Client: My target is a copper resistance CopC family protein from Solirubrobacterales. The site is a patch of strands and adjoining loops, and the binder is a nanobody.

Target: MRSASARASLPAARGTAAALAVLGTLALGVATADAHTEVSSTSPRAGGTASTSVQTVKVTFTGQVKSGTIVVTRGGTTVSRGRGGLDQTNVKRIKVGLRSGLKAGRYTARWTAVAADGHHQSGSFTFRLKKR

Starting binder: QVQLQESGGGSVQAGGSLKLSCAASGRSISTYDIGWFRQAPGQDREFVATIEWNGDTDYADSVKGRFTISRDNAKNTGYLQMNSLKPEDTAVYYCAAERLSSYGGELSDYYWGQGTQVTVSS

Predicted starting complex, target first:
């Protein structure tokens, strides 16, 4: 976080999301012990093709998450910048930025997430990039 | 440095509409994702909607089909159109903005507004 940014009372969004997720299983009106957070979508789409101009990889879940990581590789080479994290504008999403100058080819995203109810999950998906 | 100011809150009857604005100052928000959250008394803050810098949107299930998020980068402002309002939509609504740097989420800038009250009477 840069020191020039105003931190005008933004509490760690993680705490707020965590409290909601603990109660979220009861908000469904059905008591369930199953996992409440599944991947609902990815960008680029899993198994799909996108432009080499893509700047961000995202994993959106069906429920709230409080933390997570994404690492993106091509042929064993990491192309993601840092480890990513929770989307500060959408608590159901984690995201990571990518380096510039991406080449066409097959990419793998490997992710971890902690659901708001505390469950740890991980997964991976592949996508292809092509020029123009 | 970005400062966010919400406006457009107020009281309406159930079934009514309101449009909230999130005016940004200090820096252009054209590269920021914009989100709306809300907090009712005695409850945790909950996600409402997001619009990304590229225009992609996402919504909480409780508001899909009733709320529409939008942005006008020329006016440096985000919007939340709220239709078919229900008493359970009563809350303080907060705007947030975040930009990922070229280094991913570890170097993100993010900001929150002060909030605007929305009250929906039955």
């Amino acid at each position: 976080m840069r020191s020039a940014s105003a931190r005008a009372s933004l509490p760690a969004a993680r705490g707020t999301a965590a409290a909601l997720a603990v109660l979220g299983t009861l908000a469904l009106g059905v008591a369930t012990a199953d996992a409440h957070t599944e991947v609902s979508s990815t960008s680029p789409r899993a198994g799909g093709t996108a432009s080499t101009s893509v700047q961000t990889v995202k994993v959106t879940f069906t429920g709230q998450v409080k933390s997570g990581t994404i690492v993106v590789t091509r042929g064993g080479t990491t192309v993601s910048r840092g480890r990513g994290g929770l989307d500060q504008t959408n608590v159901k999403r984690i995201k990571v930025g990518l380096r510039s100058g991406l080449k066409a080819g097959r990419y793998t995203a490997r992710w971890t997430a902690v659901a708001a109810d505390g469950h740890h999950q991980s997964g991976s998906f592949t996508f292809r990039l092509k020029k123009r | 440095q970005v400062q966010l100011q919400e406006s457009g809150g107020g009281s309406v009857q159930a079934g009514g509409s309101l449009k909230l604005s999130c005016a940004a100052s200090g820096r252009s928000i054209s590269t920021y994702d914009i989100g709306w959250f809300r907090q009712a008394p005695g409850q945790d803050r909950e996600f409402v909607a997001t619009i990304e810098w590229n225009g992609d949107t996402d919504y909480a299930d409780s508001v899909k089909g009733r709320f529409t998020i939008s942005r006008d980068n020329a006016k440096n402002t985000g919007y939340l159109q709220m239709n078919s309002l229900k008493p359970e939509d009563t809350a303080v609504y907060y705007c947030a903005a975040e930009r990922l740097s070229s280094y991913g989420g570890e170097l993100s800038d993010y900001y929150w507004g002060q909030g605007t009250q929305v009250t929906v009477s039955s």

Consultant: Every structure and outcome here is a computed prediction, not a measurement. Numbering runs sequentially along each chain rather than following an antibody scheme.

Client: Tell me what Asp33Lys in CDR1 with Tyr110Gly in CDR3 does to affinity.

Consultant: The starting binder has no reliable placement, so its contacts are unknown. The changes lower predicted affinity. The mutant is also unplaced, leaving no structural explanation.

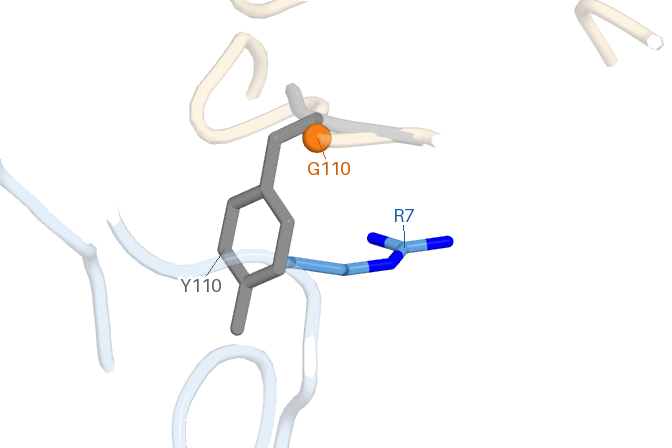
Tyr110Gly near target Arg7, with the old binder overlaid on the new pose: old side chain gray, new orange, target residues blue. In every panel, a dashed line is a polar contact in that particular model; some don't hold up in repeat predictions, and the text doesn't count them.

Client: Does Gly35Ser in CDR1 with Tyr103Trp in CDR3 tend to improve or spoil binding?

Consultant: Neither original residue has a known partner. The pair tends to spoil predicted binding. Placement stays uncertain, and we keep the starting sequence.

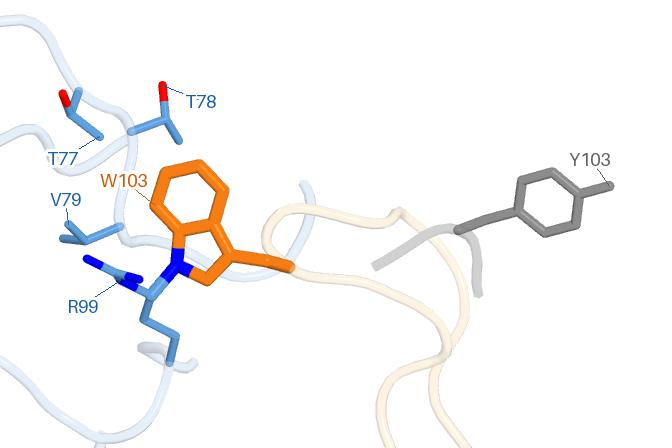
Tyr103Trp, overlaid near target Thr77, Thr78, Val79 and Arg99.

Client: If we introduce Thr50Ser in CDR2, should we expect improvement?

Consultant: Thr50 likewise has no defined contacts. Yes, a large improvement is expected, making this the best design so far. Ser50 rests against target loop residue Asn90 and hydrogen-bonds to it. Losing a methyl group probably lets the hydroxyl fit a tight space.

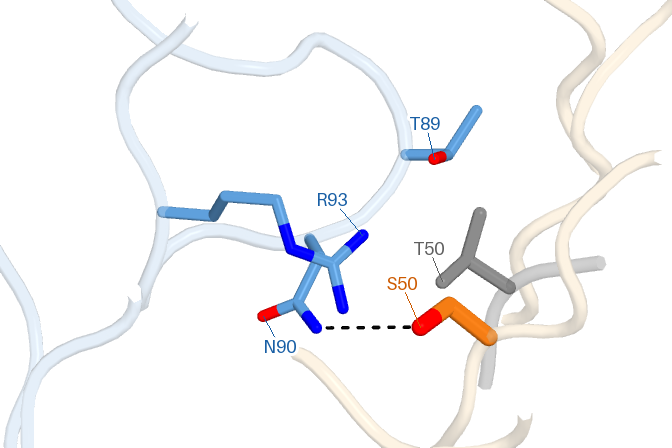
Thr50Ser beside target Thr89, Asn90 and Arg93.

Client: Verdict on Ser50Thr with Asn54Gly, both in CDR2?

Consultant: Ser50 bonds to target Asn90, while Asn54 has no consistent partner. Strongly detrimental, as modelled. The binder loses its defined pose, plausibly because the methyl returns, though Gly54 may contribute.

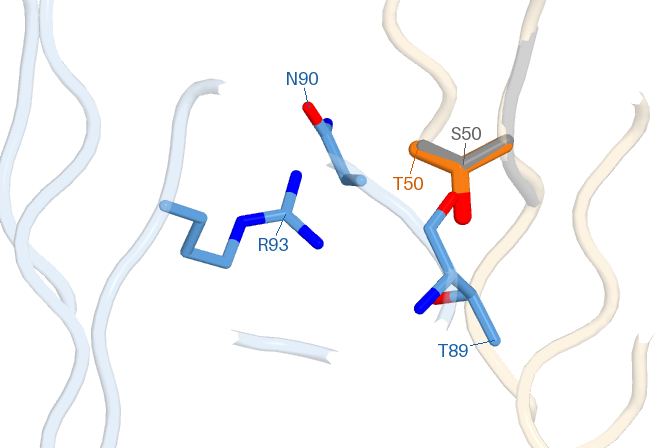
Ser50Thr, overlaid on the earlier pose near target Thr89, Asn90 and Arg93.

Client: Is Ala96Asn with Ser102Phe, in CDR3, harmful or helpful?

Consultant: Ala96 grazes target Gln88 and Thr89, and Ser102 lies against target Gln55. The pair is predicted to be very harmful. No dependable pose remains; either larger side chain might crowd the interface.

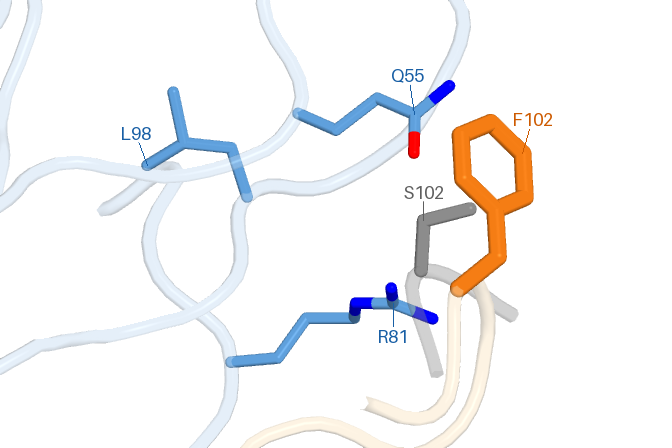
Ser102Phe with target Gln55, Arg81 and Leu98.

Client: What does Asp33Tyr do to affinity?

Consultant: Asp33 forms salt bridges with Lys58 and Lys95 on the target's strands and touches its Thr89, despite sitting near its acidic Asp87. Predicted affinity falls sharply. The mutant cannot be placed reliably, probably because a bulky neutral ring cannot replace a carboxylate between two lysines.

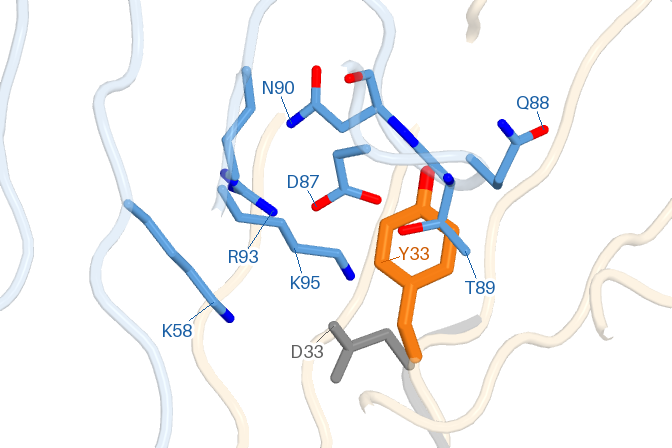
Asp33Tyr, overlaid on the earlier pose near target Lys58, Asp87, Thr89 and Lys95.

Client: Would Gly35Leu with Ala96Tyr improve or spoil binding?

Consultant: Both original residues brush target Thr89, and Ala96 also brushes target Gln88. The pair badly spoils predicted binding. The pose becomes uncertain, suggesting little room for bulk against this loop.

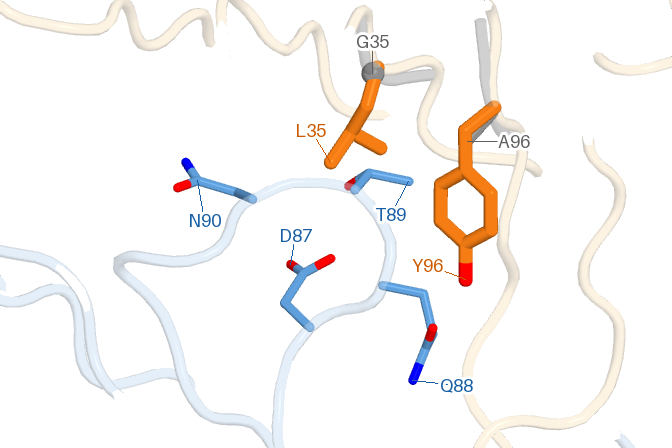
Gly35Leu and Ala96Tyr, overlaid on the earlier pose near target Asp87 through Asn90.

Client: Should we expect improvement from Ser102Asp with Tyr110Gln?

Consultant: Ser102 contacts target Gln55, and Tyr110 leans on target Gln88. No, expect a steep decline. The binder shifts, with Asp102 just reaching target Arg81 and Gln110 still against Gln88. This mutant alone cannot separate the two effects.

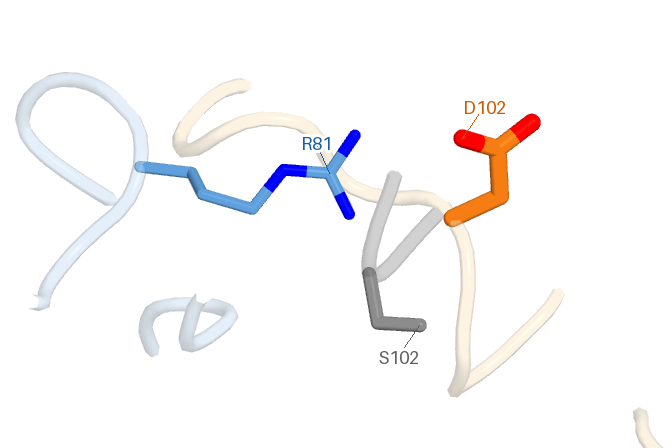
Ser102Asp, overlaid near target Arg81.

Client: Verdict on Tyr110Gln alone?

Consultant: Again we start with tyrosine against target Gln88. Detrimental in the prediction, though less so than the pair. Glutamine keeps the contact, but the pose moves; a more hydrophobic side chain may suit this spot. The comparison suggests Ser102Asp adds its own penalty, which the contacts don't explain.

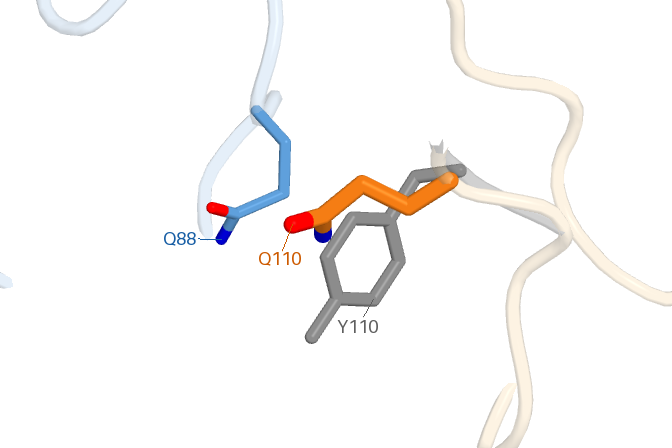
Tyr110Gln, overlaid beside target Gln88.

Client: Is Trp53Asp in CDR2 with Ser102Asn harmful or helpful?

Consultant: Trp53 has no lasting contact, and Ser102 sits against target Gln55. Helpful, by prediction, so both join Ser50 in the best design so far. In an adjusted pose, Asp53 lightly touches target Lys58, and Asn102 target Arg81. Another acid may suit this basic patch, but neither change is isolated.

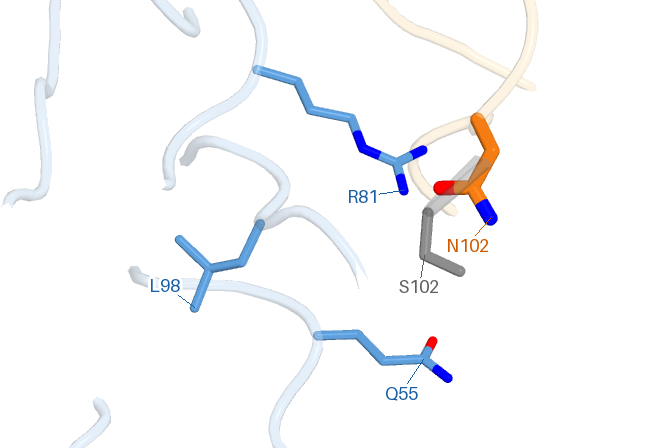
Ser102Asn with target Gln55, Arg81 and Leu98.

Client: Tell me what Asp58Thr in CDR2 with Leu107Ile in CDR3 does to affinity.

Consultant: Binder Asp58 hydrogen-bonds to target Asn90 and pairs with target Lys92; Leu107 has no regular partner. Computed affinity drops greatly. Thr58 bonds to target Asn90 and Arg93, but the salt bridge disappears. As the binder moves, its Tyr110 gains a bond to the target's Gln88 backbone, and its Glu98 loses packing against target Lys95. The lost charge may outweigh the new hydrogen bonds, though Ile107 could also matter.

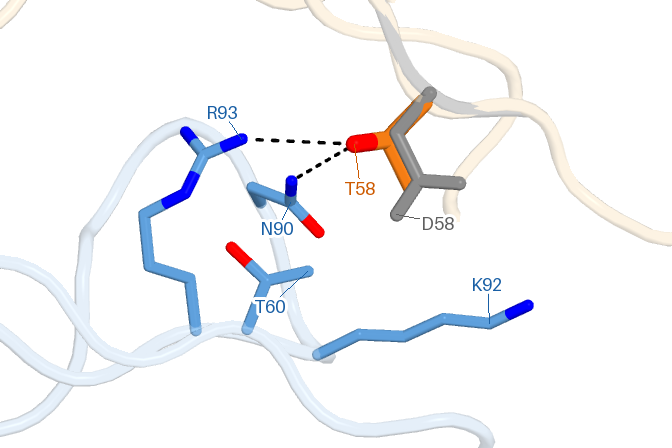
Asp58Thr, overlaid near target Thr60, Asn90, Lys92 and Arg93.

Client: Does Asp33Glu with Tyr110Pro tend to improve or spoil binding?

Consultant: Asp33 bridges target Lys58 and Lys95, while Tyr110 meets target Gln88. Modelled binding suffers greatly. The pose shifts, yet those contacts survive and Glu33 adds a hydrogen bond to target Thr89, so contacts don't explain the loss. Proline's backbone restriction or glutamate's extra length might.

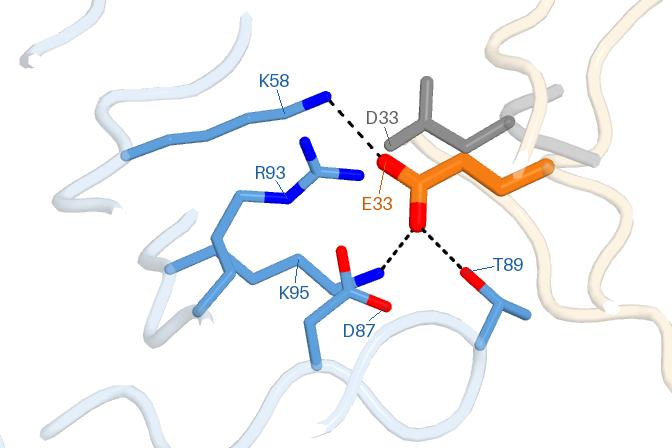
Asp33Glu among target Lys58, Asp87, Thr89 and Lys95.

Client: If we introduce Glu52Asp in CDR2 with Tyr110Leu, should the binder improve?

Consultant: Glu52 lies against target Lys58 and Arg93, forming salt bridges with both; Tyr110 touches target Gln88. Yes, improvement is expected, and both changes carry forward. Asp52 keeps only the Lys58 bridge, and Leu110 retains the Gln88 contact. Binder Asp53 now also pairs with Lys58, and framework Phe47 meets target Thr89. The shorter acid may allow closer seating while leucine supplies nonpolar surface, but their shares are unknown.

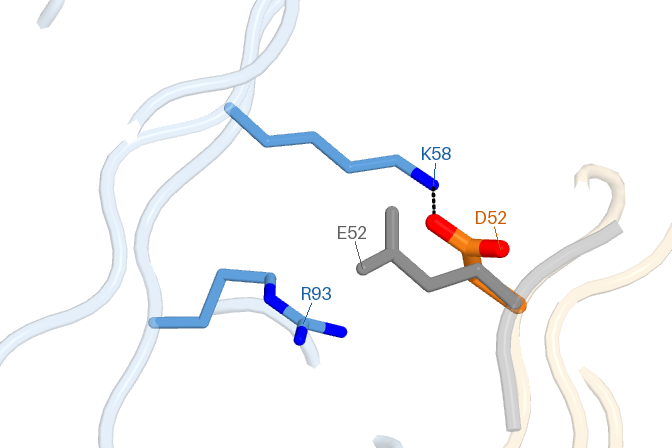
Glu52Asp beside target Lys58 and Arg93.

Client: Verdict on Ser50Leu with Asn102Trp?

Consultant: Ser50 bonds to target Asn90, and Asn102 now makes a backbone hydrogen bond with target Arg81. The prediction is severely detrimental. No clear pose survives. Leucine lacks the hydroxyl and probably overfills the space at 50, although tryptophan could also interfere.

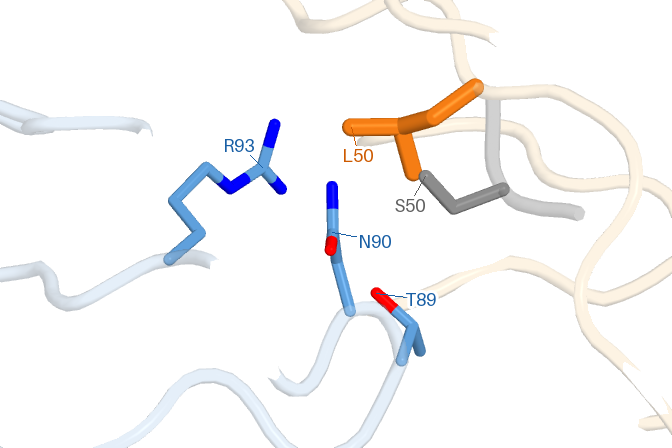
Ser50Leu with target Thr89, Asn90 and Arg93.

Client: Is Ala97Val with Gly104Ser, in CDR3, harmful or helpful?

Consultant: Ala97 skims target Thr89, and Gly104 target Arg81. Neither; predicted binding is about level, so we don't adopt them. Both contacts stay faint, with Ser104 also brushing target Gly82, probably too lightly to matter.

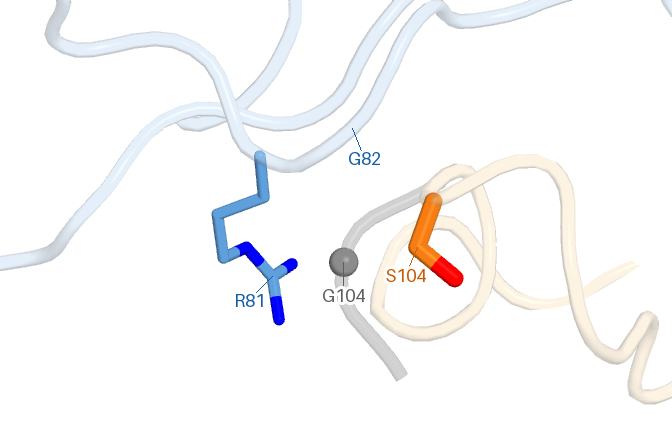
Gly104Ser beside target Arg81 and Gly82.

Client: What does Leu100Ile in CDR3 do to affinity?

Consultant: Leu100 rests on target strand residues Lys95 and Val96. Predicted affinity is essentially unchanged, and leucine stays. Isoleucine keeps only the Lys95 contact, suggesting that similar hydrophobic bulk is enough.

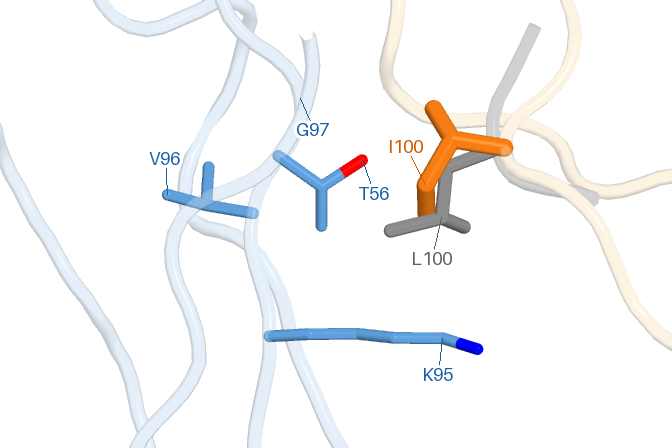
Leu100Ile with target Thr56, Lys95, Val96 and Gly97.

Client: Would Gly104Phe improve or spoil binding?

Consultant: Gly104 only grazes target Arg81. It seems to do neither in the model, so glycine stays. Phe104 finds no stable partner, although binder Asn54 gains a hydrogen bond to target Ser43. Position 104 is probably peripheral.

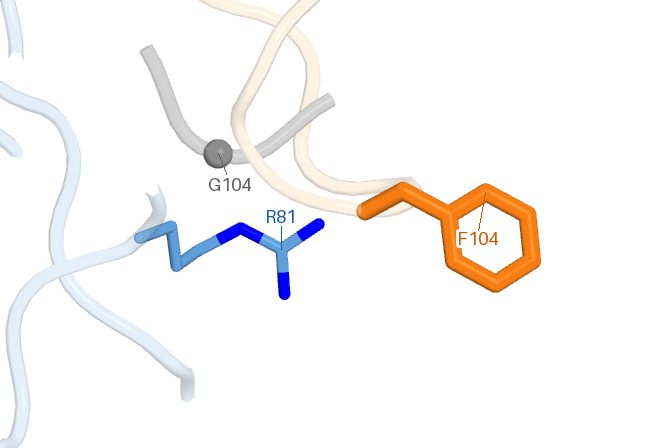
Gly104Phe, overlaid near target Arg81.

Client: Should we expect improvement from Ile34Val in CDR1 with Glu98Leu in CDR3?

Consultant: Ile34 brushes target Thr89. Glu98, though near target Asp87, pairs with target Lys95 and hydrogen-bonds to the side chain and backbone of target Gln88. No, expect a large decline. Val34 has no steady contact, and Leu98 merely skims target Asp87, Gln88, Thr89 and Lys95. The binder shifts, losing its Leu100 contact with target Val96 and its Asn102 bond with target Arg81. Removing glutamate's polar network is the likelier cause, though it isn't isolated.

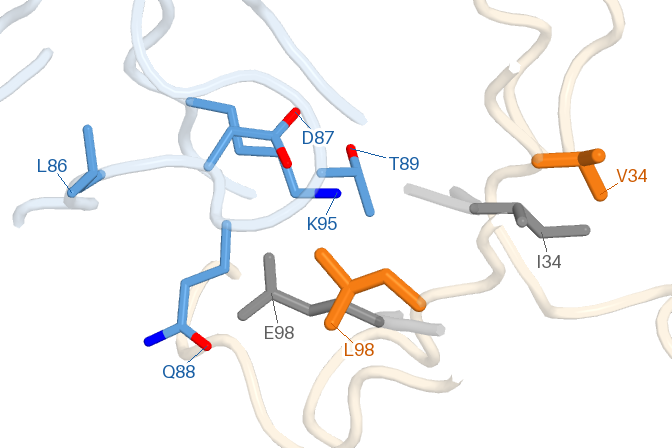
Glu98Leu and Ile34Val near target Asp87, Gln88, Thr89 and Lys95.

Client: Which design is best overall?

Consultant: The one carrying Thr50Ser, Glu52Asp, Trp53Asp, Ser102Asn and Tyr110Leu. It is predicted to bind far better than the start, with a confidently modelled interface.

Final binder: QVQLQESGGGSVQAGGSLKLSCAASGRSISTYDIGWFRQAPGQDREFVASIDDNGDTDYADSVKGRFTISRDNAKNTGYLQMNSLKPEDTAVYYCAAERLSNYGGELSDLYWGQGTQVTVSS

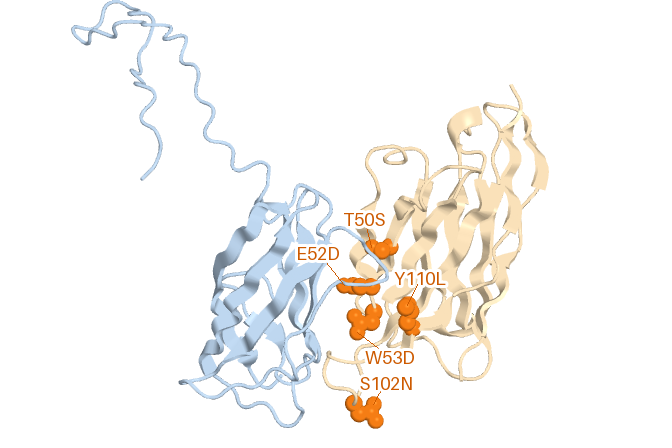
The final complex, with the target pale blue, the binder pale orange and side chains that differ from the start as orange spheres.

Client: What does this target want from a binder?

Consultant: The predictions favor acids facing its lysines: binder Asp33, Asp52 and Asp53 at target Lys58, binder Asp33 and Glu98 at target Lys95, and binder Asp58 at target Lys92.

They also favor a close fit around the target loop from Gln88 to Val91. A small hydroxyl-bearing side chain at binder position 50 gives the clearest single gain. The binder's Phe37, Phe47 and Leu110 add nonpolar packing on that loop, its Leu100 covers a neighboring strand, and its Asn102 and Glu106 hold the target's Arg81 to Arg83 stretch.

Avoid threonine at binder position 50, tyrosine at 33 and glutamine at 110. Paired changes also argue, less directly, against bulk at 35, 96 or 102, aspartate at 102, and removing the acids at 58 or 98. Position 104 looks tolerant, but offers no predicted gain.